Engineer: The target is a secreted protein/lipoprotein from Nocardiopsis.

Target sequence: MLLLCVTGCSIAAPEAEEATDTEPSASPAGEEEDALAAYTGMWDAVVAASHGDEEASRALDDHAVGSARELMRTALAEAAAGGETEGEPALDPTIDVEGPERAVVDDCVDDSDWGTGGTKGTAGARRVDATLIHDGLAWRVSELRIWEAGSC

Starting minibinder: QLIDLSDAPIYRSFGGNSIILQSPDGNYLALYLDGDIEFYPAKDYSEEELIEIIKEMAEAIVKKYPELEEAYKKVKSKKDIKEYLKKLQ

Backbone model:
């Protein structure tokens, strides 16, 4: 019965297994990319809320935990309660993956063109520091510190 | 004083309706222009500790953002903070 061929039973069906999976050793560049995607995804969720996209804004829970998540939940709620909003903050992050489960981001975030009720014309960019952790499934922002406009 | 506020970020919320202070140990206070507050404690504190922490953080906000002086007057009394804390239950 040829159904066993589908299961790849007993075959050292090695043909694709090494190519497909589970390269267990993540590259440093791949970890930086994944950690940055979590950091930017956190901001994208708040921006989505500011544009009225409630479903997309739920992605915050995929990207942030701990005190960073609580801080951004407040920002998300404020953005969702605002009226018509346009634009998005301009990010300029740098990342340092310090180990397999930890990364830090240093960012200079310019929200002067983001219409979430921030001030225009007087604001400079804000310094943002982030700590990310890897929980075995994904990178997530665990700590976040934001300073006032003009801090960078 | 129950918390260290040195180098704590104080900033206007992205929506512009509040000023936020985030202490190094994880306490979070938003003081709204209308006198409402939003507070998340870093750990389990007694009611007396919560009252004092909120007052300390609100004072730090007003020192940097004097336009919140009227909002602070609504928060500074022990009675007003107790009423807020009851609403969190």
């Amino acid at each position: 019965m040829l159904l066993l061929c589908v299961t790849g039973c007993s075959i050292a069906a090695p043909e694709a297994e090494e190519a497909t999976d589970t390269e267990p050793s993540a590259s440093p560049a791949g970890e930086e990319e994944d950690a940055l995607a979590a950091y930017t995804g956190m901001w994208d969720a708040v921006v989505a809320a500011s544009h009225g996209d409630e479903e997309a804004s739920r992605a915050l829970d995929d990207h942030a935990v701990g005190s960073a998540r609580e801080l951004m939940r407040t920002a998300l709620a404020e953005a969702a309660a605002g009226g018509e909003t346009e634009g998005e903050p301009a990010l300029d992050p740098t990342i340092d993956v310090e180990g397999p489960e930890r990364a830090v981001v240093d960012d200079c975030v310019d929200d002067s063109d983001w219409g979430t009720g921030g001030t225009k014309g007087t604001a400079g960019a804000r310094r943002v520091d982030a700590t990310l952790i890897h929980d075995g499934l994904a990178w997530r922002v665990s700590e976040l510190r934001i300073w006032e406009a003009g801090s960078c | 004083q129950l918390i260290d506020l040195s180098d704590a970020p104080i900033y206007r919320s992205f929506g512009g309706n509040s000023i936020i202070l985030q202490s190094p140990d994880g306490n979070y206070l938003a003081l709204y222009l209308d006198g409402d507050i939003e507070f998340y404690p870093a750990k389990d504190y007694s009611e007396e500790e919560l009252i004092e922490i909120i007052k300390e953080m609100a004072e730090a906000i007003v020192k940097k953002y004097p336009e919140l002086e009227e909002a602070y007057k609504k928060v500074k009394s022990k009675k007003d903070i107790k009423e807020y804390l009851k609403k969190l239950q």

Analyst: However plausible they look, all the structures and binding effects here are computed, and none is measured.

Engineer: What happens with Phe14 to His, in a binder loop?

Analyst: It is predicted to destabilize the complex severely. Phe14 nestles among the target's Trp43, Ala75, Asp111, Trp114, Arg126 and Ile146. Histidine is smaller and more polar, so it probably suits this largely hydrophobic pocket poorly. The variant has no reliable placement on the target.

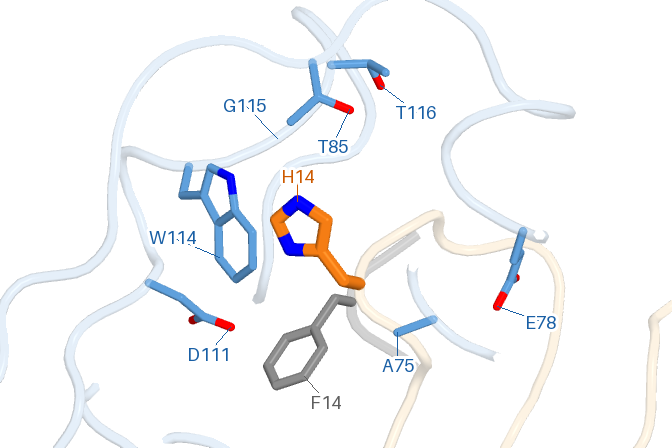
Phe14 to His near the target's Asp111 and Trp114, with the old side chain gray, the new one orange and target residues blue. In every panel, a dashed line is a polar contact in that particular model; only those that persist from model to model count as bonds in the text.

Engineer: What about Gly15 to Leu, Gln22 to Lys and Tyr40 to Phe together?

Analyst: That is a far poorer predicted binder, and its position is uncertain. In the reference, still the starting design, Gly15's backbone hydrogen-bonds to the target's Glu78, Gln22 bonds to the backbone of target Leu144, and Tyr40 only grazes target Thr74. No single mutation can be blamed.

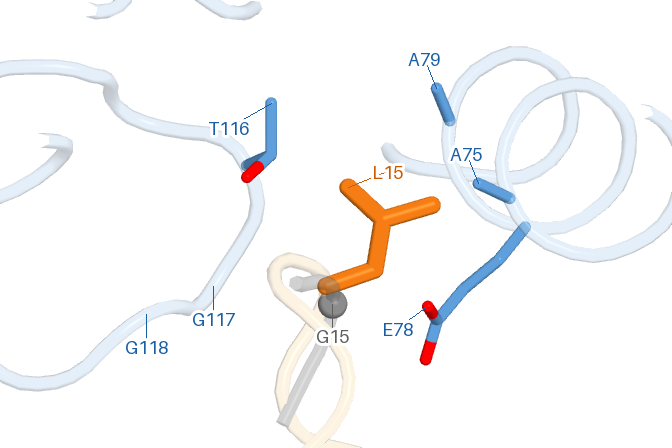
Gly15 to Leu, overlaid on the reference pose, near the target's Ala75, Glu78 and Ala79.

Engineer: And Pro9 to Asn, in the binder's first strand?

Analyst: It is predicted to bind much more tightly and becomes the reference. Proline rests against the target's Arg145 and Trp147. Asparagine keeps the Trp147 contact, adds packing on Ile146, and hydrogen-bonds to Arg145 and the Ile146 backbone. Binder Gln22 now reaches that backbone too, though Phe14 loses touch with target Ala75. Removing proline's rigid ring may let the strand settle against the target's own.

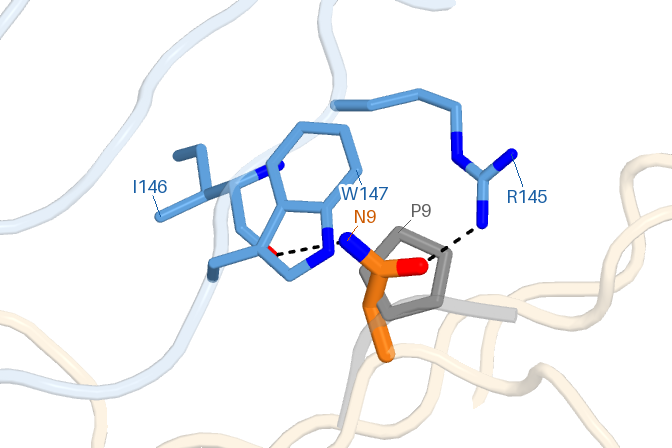
Pro9 to Asn beside the target's Arg145, Ile146 and Trp147.

Engineer: How do Tyr11 to Lys, Gln22 to Trp and Tyr28 to Leu fare?

Analyst: Together they underperform badly in silico, leaving no dependable pose. In the reference, Tyr11 lies on the target's Ile146, Trp147 and Glu148, Gln22 bonds to its backbone, and Tyr28 covers its Leu71 and Thr74. Losing either ring or the amide could matter.

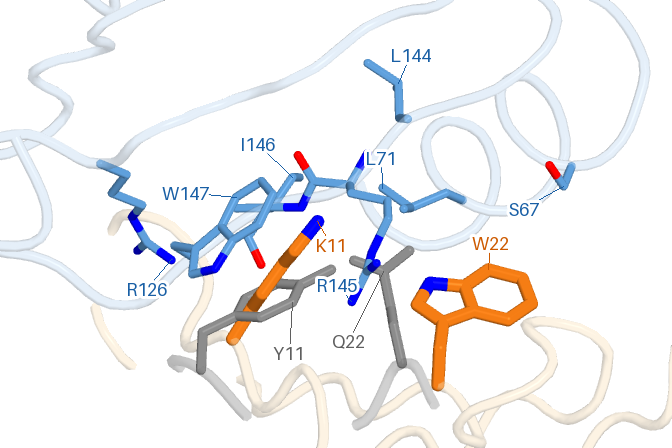
Gln22 to Trp and Tyr11 to Lys, overlaid on the reference pose, near target residues Leu144 through Trp147.

Engineer: What does Phe14 to Gly do?

Analyst: It is far inferior by the score, with no trustworthy pose. Glycine presumably leaves the pocket around the target's Trp43 and Trp114 empty, and may loosen the loop too.

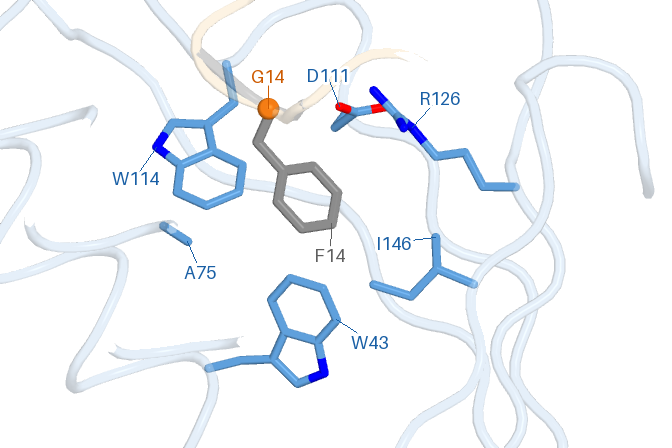
Phe14 to Gly, overlaid on the reference pose, among the target's Trp43, Trp114 and Ile146.

Engineer: Take Gln22 to Val, Tyr32 to Val and Glu38 to Phe.

Analyst: The trio is predicted to bind far more weakly and cannot be placed with confidence. Valine cannot make Gln22's side-chain hydrogen bonds, nor phenylalanine Glu38's bond to target Thr74. Tyr32 only skims the target. The lost polar contacts are plausible causes, but neither is isolated.

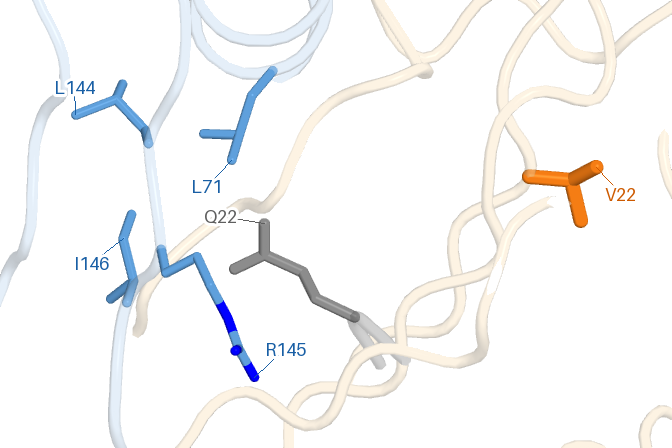
Gln22 to Val, overlaid on the reference pose, near the target's Leu71, Leu144 and Ile146.

Engineer: And Asn17 to Asp, in the same loop as Phe14?

Analyst: It is about level by the score, so the reference stands. Aspartate still leans on the target's Glu78, but loses asparagine's backbone hydrogen bond and brings like charges together. New bonds from binder Ser18 and Tyr32 to Glu78, and a salt bridge from binder Lys64 to target Glu148, may compensate.

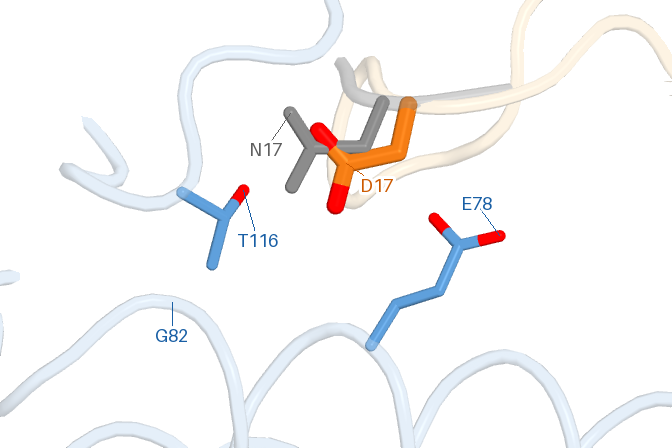
Asn17 to Asp beside the target's Glu78, Gly82 and Thr116.

Engineer: What comes of Phe14 to Val?

Analyst: It strongly underperforms in silico, without a credible pose. Valine is hydrophobic, but short and branched, so it probably cannot span the pocket from the target's Ile146 to Trp114 as the ring does.

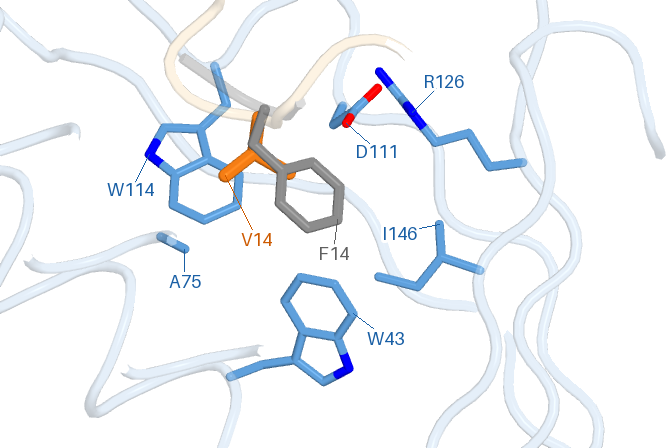
Phe14 to Val among the target's Trp43, Trp114, Arg126 and Ile146.

Engineer: How about Tyr28 to Phe, in the binder's third strand?

Analyst: That is predicted to stabilize the complex and is carried forward. The ring keeps the target's Leu71 and trades Thr74 for Glu70. Binder Ile20 also gains contact with Leu71, and Tyr40 with target Ser67. Shedding the hydroxyl may let the binder's sheet sit closer against this helix.

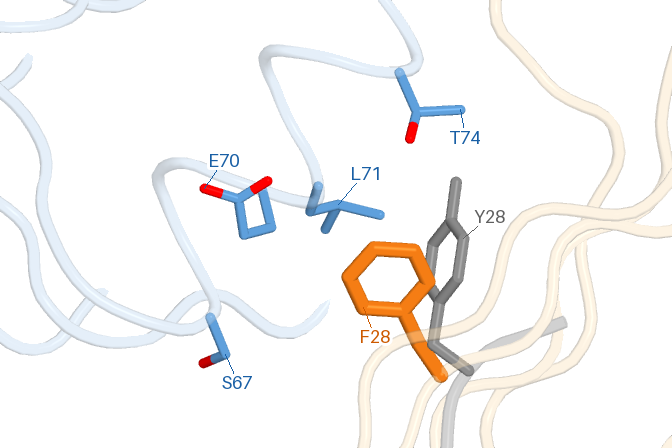
Tyr28 to Phe near the target's Ser67, Glu70, Leu71 and Thr74.

Engineer: What of Asn9 to Asp, Ser13 to Asn and Phe14 to Tyr combined?

Analyst: They make a much poorer predicted binder with no dependable pose. Three reference contacts are at stake: Asn9's bonds to the target's Arg145 and Ile146, Ser13's bond to its Glu78, and Phe14's pocket. This variant cannot separate them.

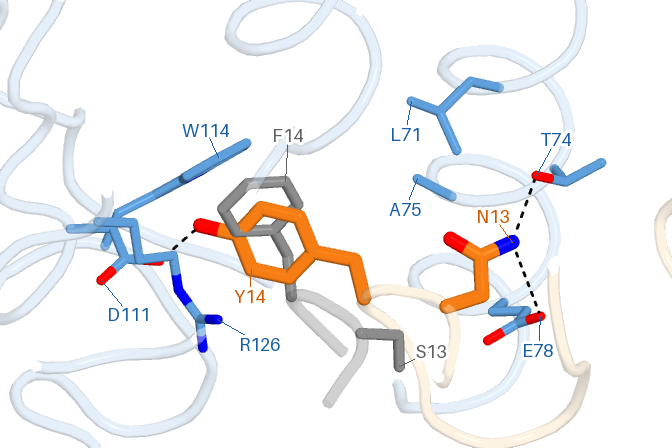
Phe14 to Tyr and Ser13 to Asn near the target's Glu78, Asp111 and Trp114.

Engineer: And Phe14 to Tyr alone?

Analyst: It is predicted to destabilize the complex greatly, again with no reliable placement, so it could account for the previous result by itself. Tyrosine adds only a hydroxyl, which suggests the pocket has no room or suitable partner for one.

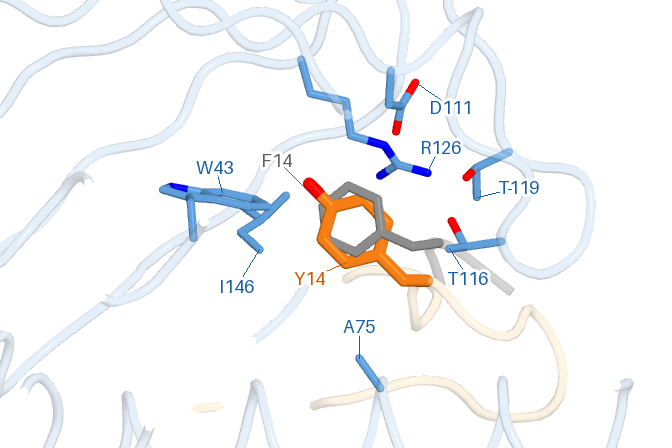
Phe14 to Tyr among the target's Trp43, Asp111, Arg126 and Ile146.

Engineer: What about Asp7 to Lys, Gly15 to Phe and Tyr32 to Phe?

Analyst: This variant is superior by the score, and all three mutations enter the reference. Gly15 hardly meets the target, whereas Phe15 lies against its Ala75, Glu78, Ala79, Thr85, Trp114 and Gly115. Phe32 now rests on target Glu78, and Lys7 keeps aspartate's backbone bond to target Arg145. Phe15's newly buried surface is an appealing explanation, but the credit belongs to the set.

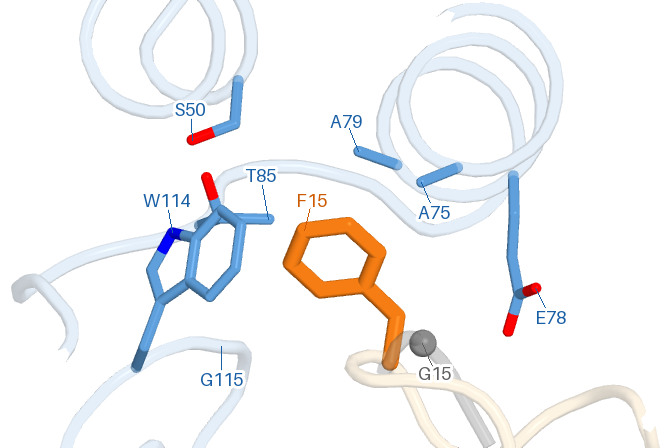
Gly15 to Phe near the target's Ala75, Glu78, Ala79, Thr85 and Trp114.

Engineer: How does Asn9 to Ile compare?

Analyst: It performs about equally in silico and is not kept. Isoleucine gives up asparagine's hydrogen bonds but packs on the target's Arg145 and Trp147. Those bonds therefore seem replaceable, and the earlier gain may owe much to removing proline.

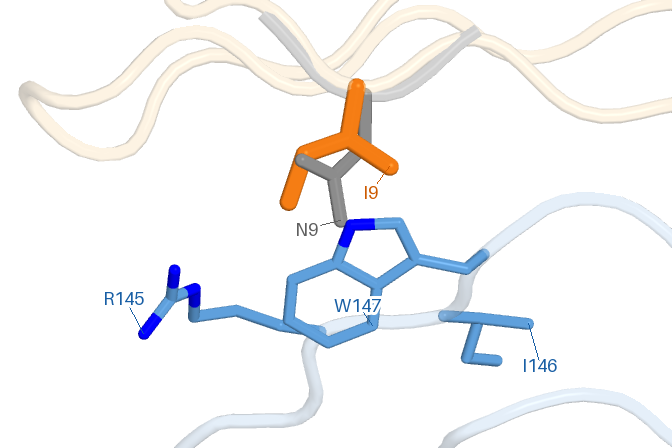
Asn9 to Ile beside the target's Arg145, Ile146 and Trp147.

Engineer: And Asn9 to Asp by itself?

Analyst: It is predicted to bind more weakly, so Asn9 stays. Aspartate forms a salt bridge with the target's Arg145 but loses the contacts with Ile146 and Trp147. Binder Tyr11 also slips off Trp147, and Gln22 loses its bond to Ile146. An exposed charge pair apparently does not repay the looser fit.

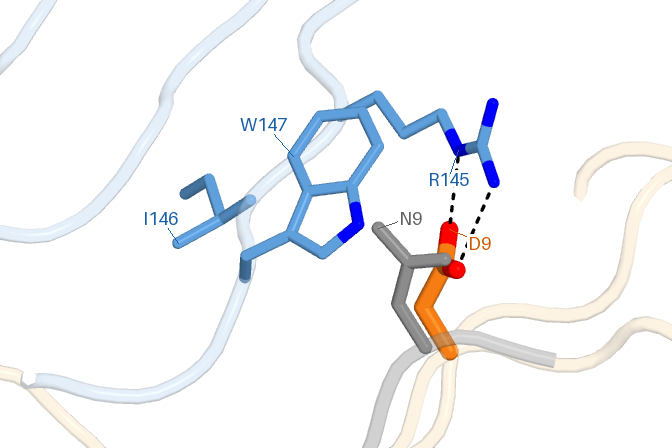
Asn9 to Asp beside the target's Arg145, Ile146 and Trp147.

Engineer: What does Pro24 to Glu do, in another binder loop?

Analyst: Predicted binding is essentially unchanged, and the reference remains. Both residues merely brush the target's Arg145, so the new charge probably finds little to engage.

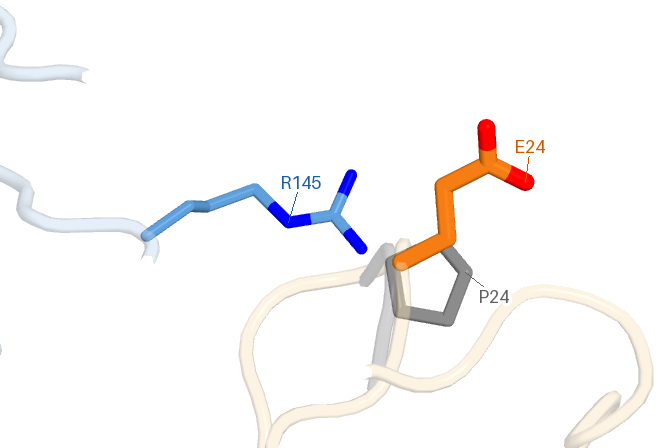
Pro24 to Glu near the target's Arg145.

Engineer: Which design comes out best overall?

Analyst: The one combining Asp7 to Lys, Pro9 to Asn, Gly15 to Phe, Tyr28 to Phe and Tyr32 to Phe. It is a far better predicted binder than the starting design, with a confidently modelled interface.

Its sequence: QLIDLSKANIYRSFFGNSIILQSPDGNFLALFLDGDIEFYPAKDYSEEELIEIIKEMAEAIVKKYPELEEAYKKVKSKKDIKEYLKKLQ

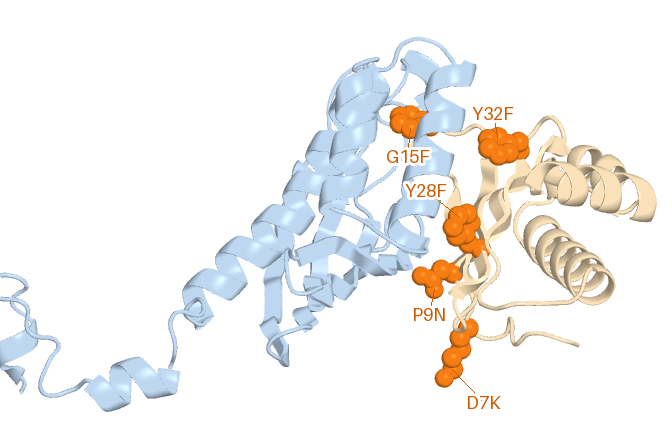
The whole final complex, with the target pale blue, the binder pale orange and side chains that differ from the start as orange spheres.

Engineer: So what does this target want from a binder?

Analyst: The predictions favor phenylalanine at binder position 14, in the pocket lined by the target's Trp43, Trp114 and Ile146. Along the target's Leu144 to Glu148, they favor an uncharged asparagine or isoleucine at position 9. Tyr11 and Gln22 also grip this stretch, though they are only varied in combinations.

Against the target's helix from Ser67 to Ala79, they favor Phe28 over tyrosine, with Phe15 and Phe32 supported as part of a set that includes Lys7. Positions 17 and 24 tolerate the acidic residues tried, without gain. They argue against proline or aspartate at position 9 and, above all, against histidine, glycine, valine or tyrosine at position 14.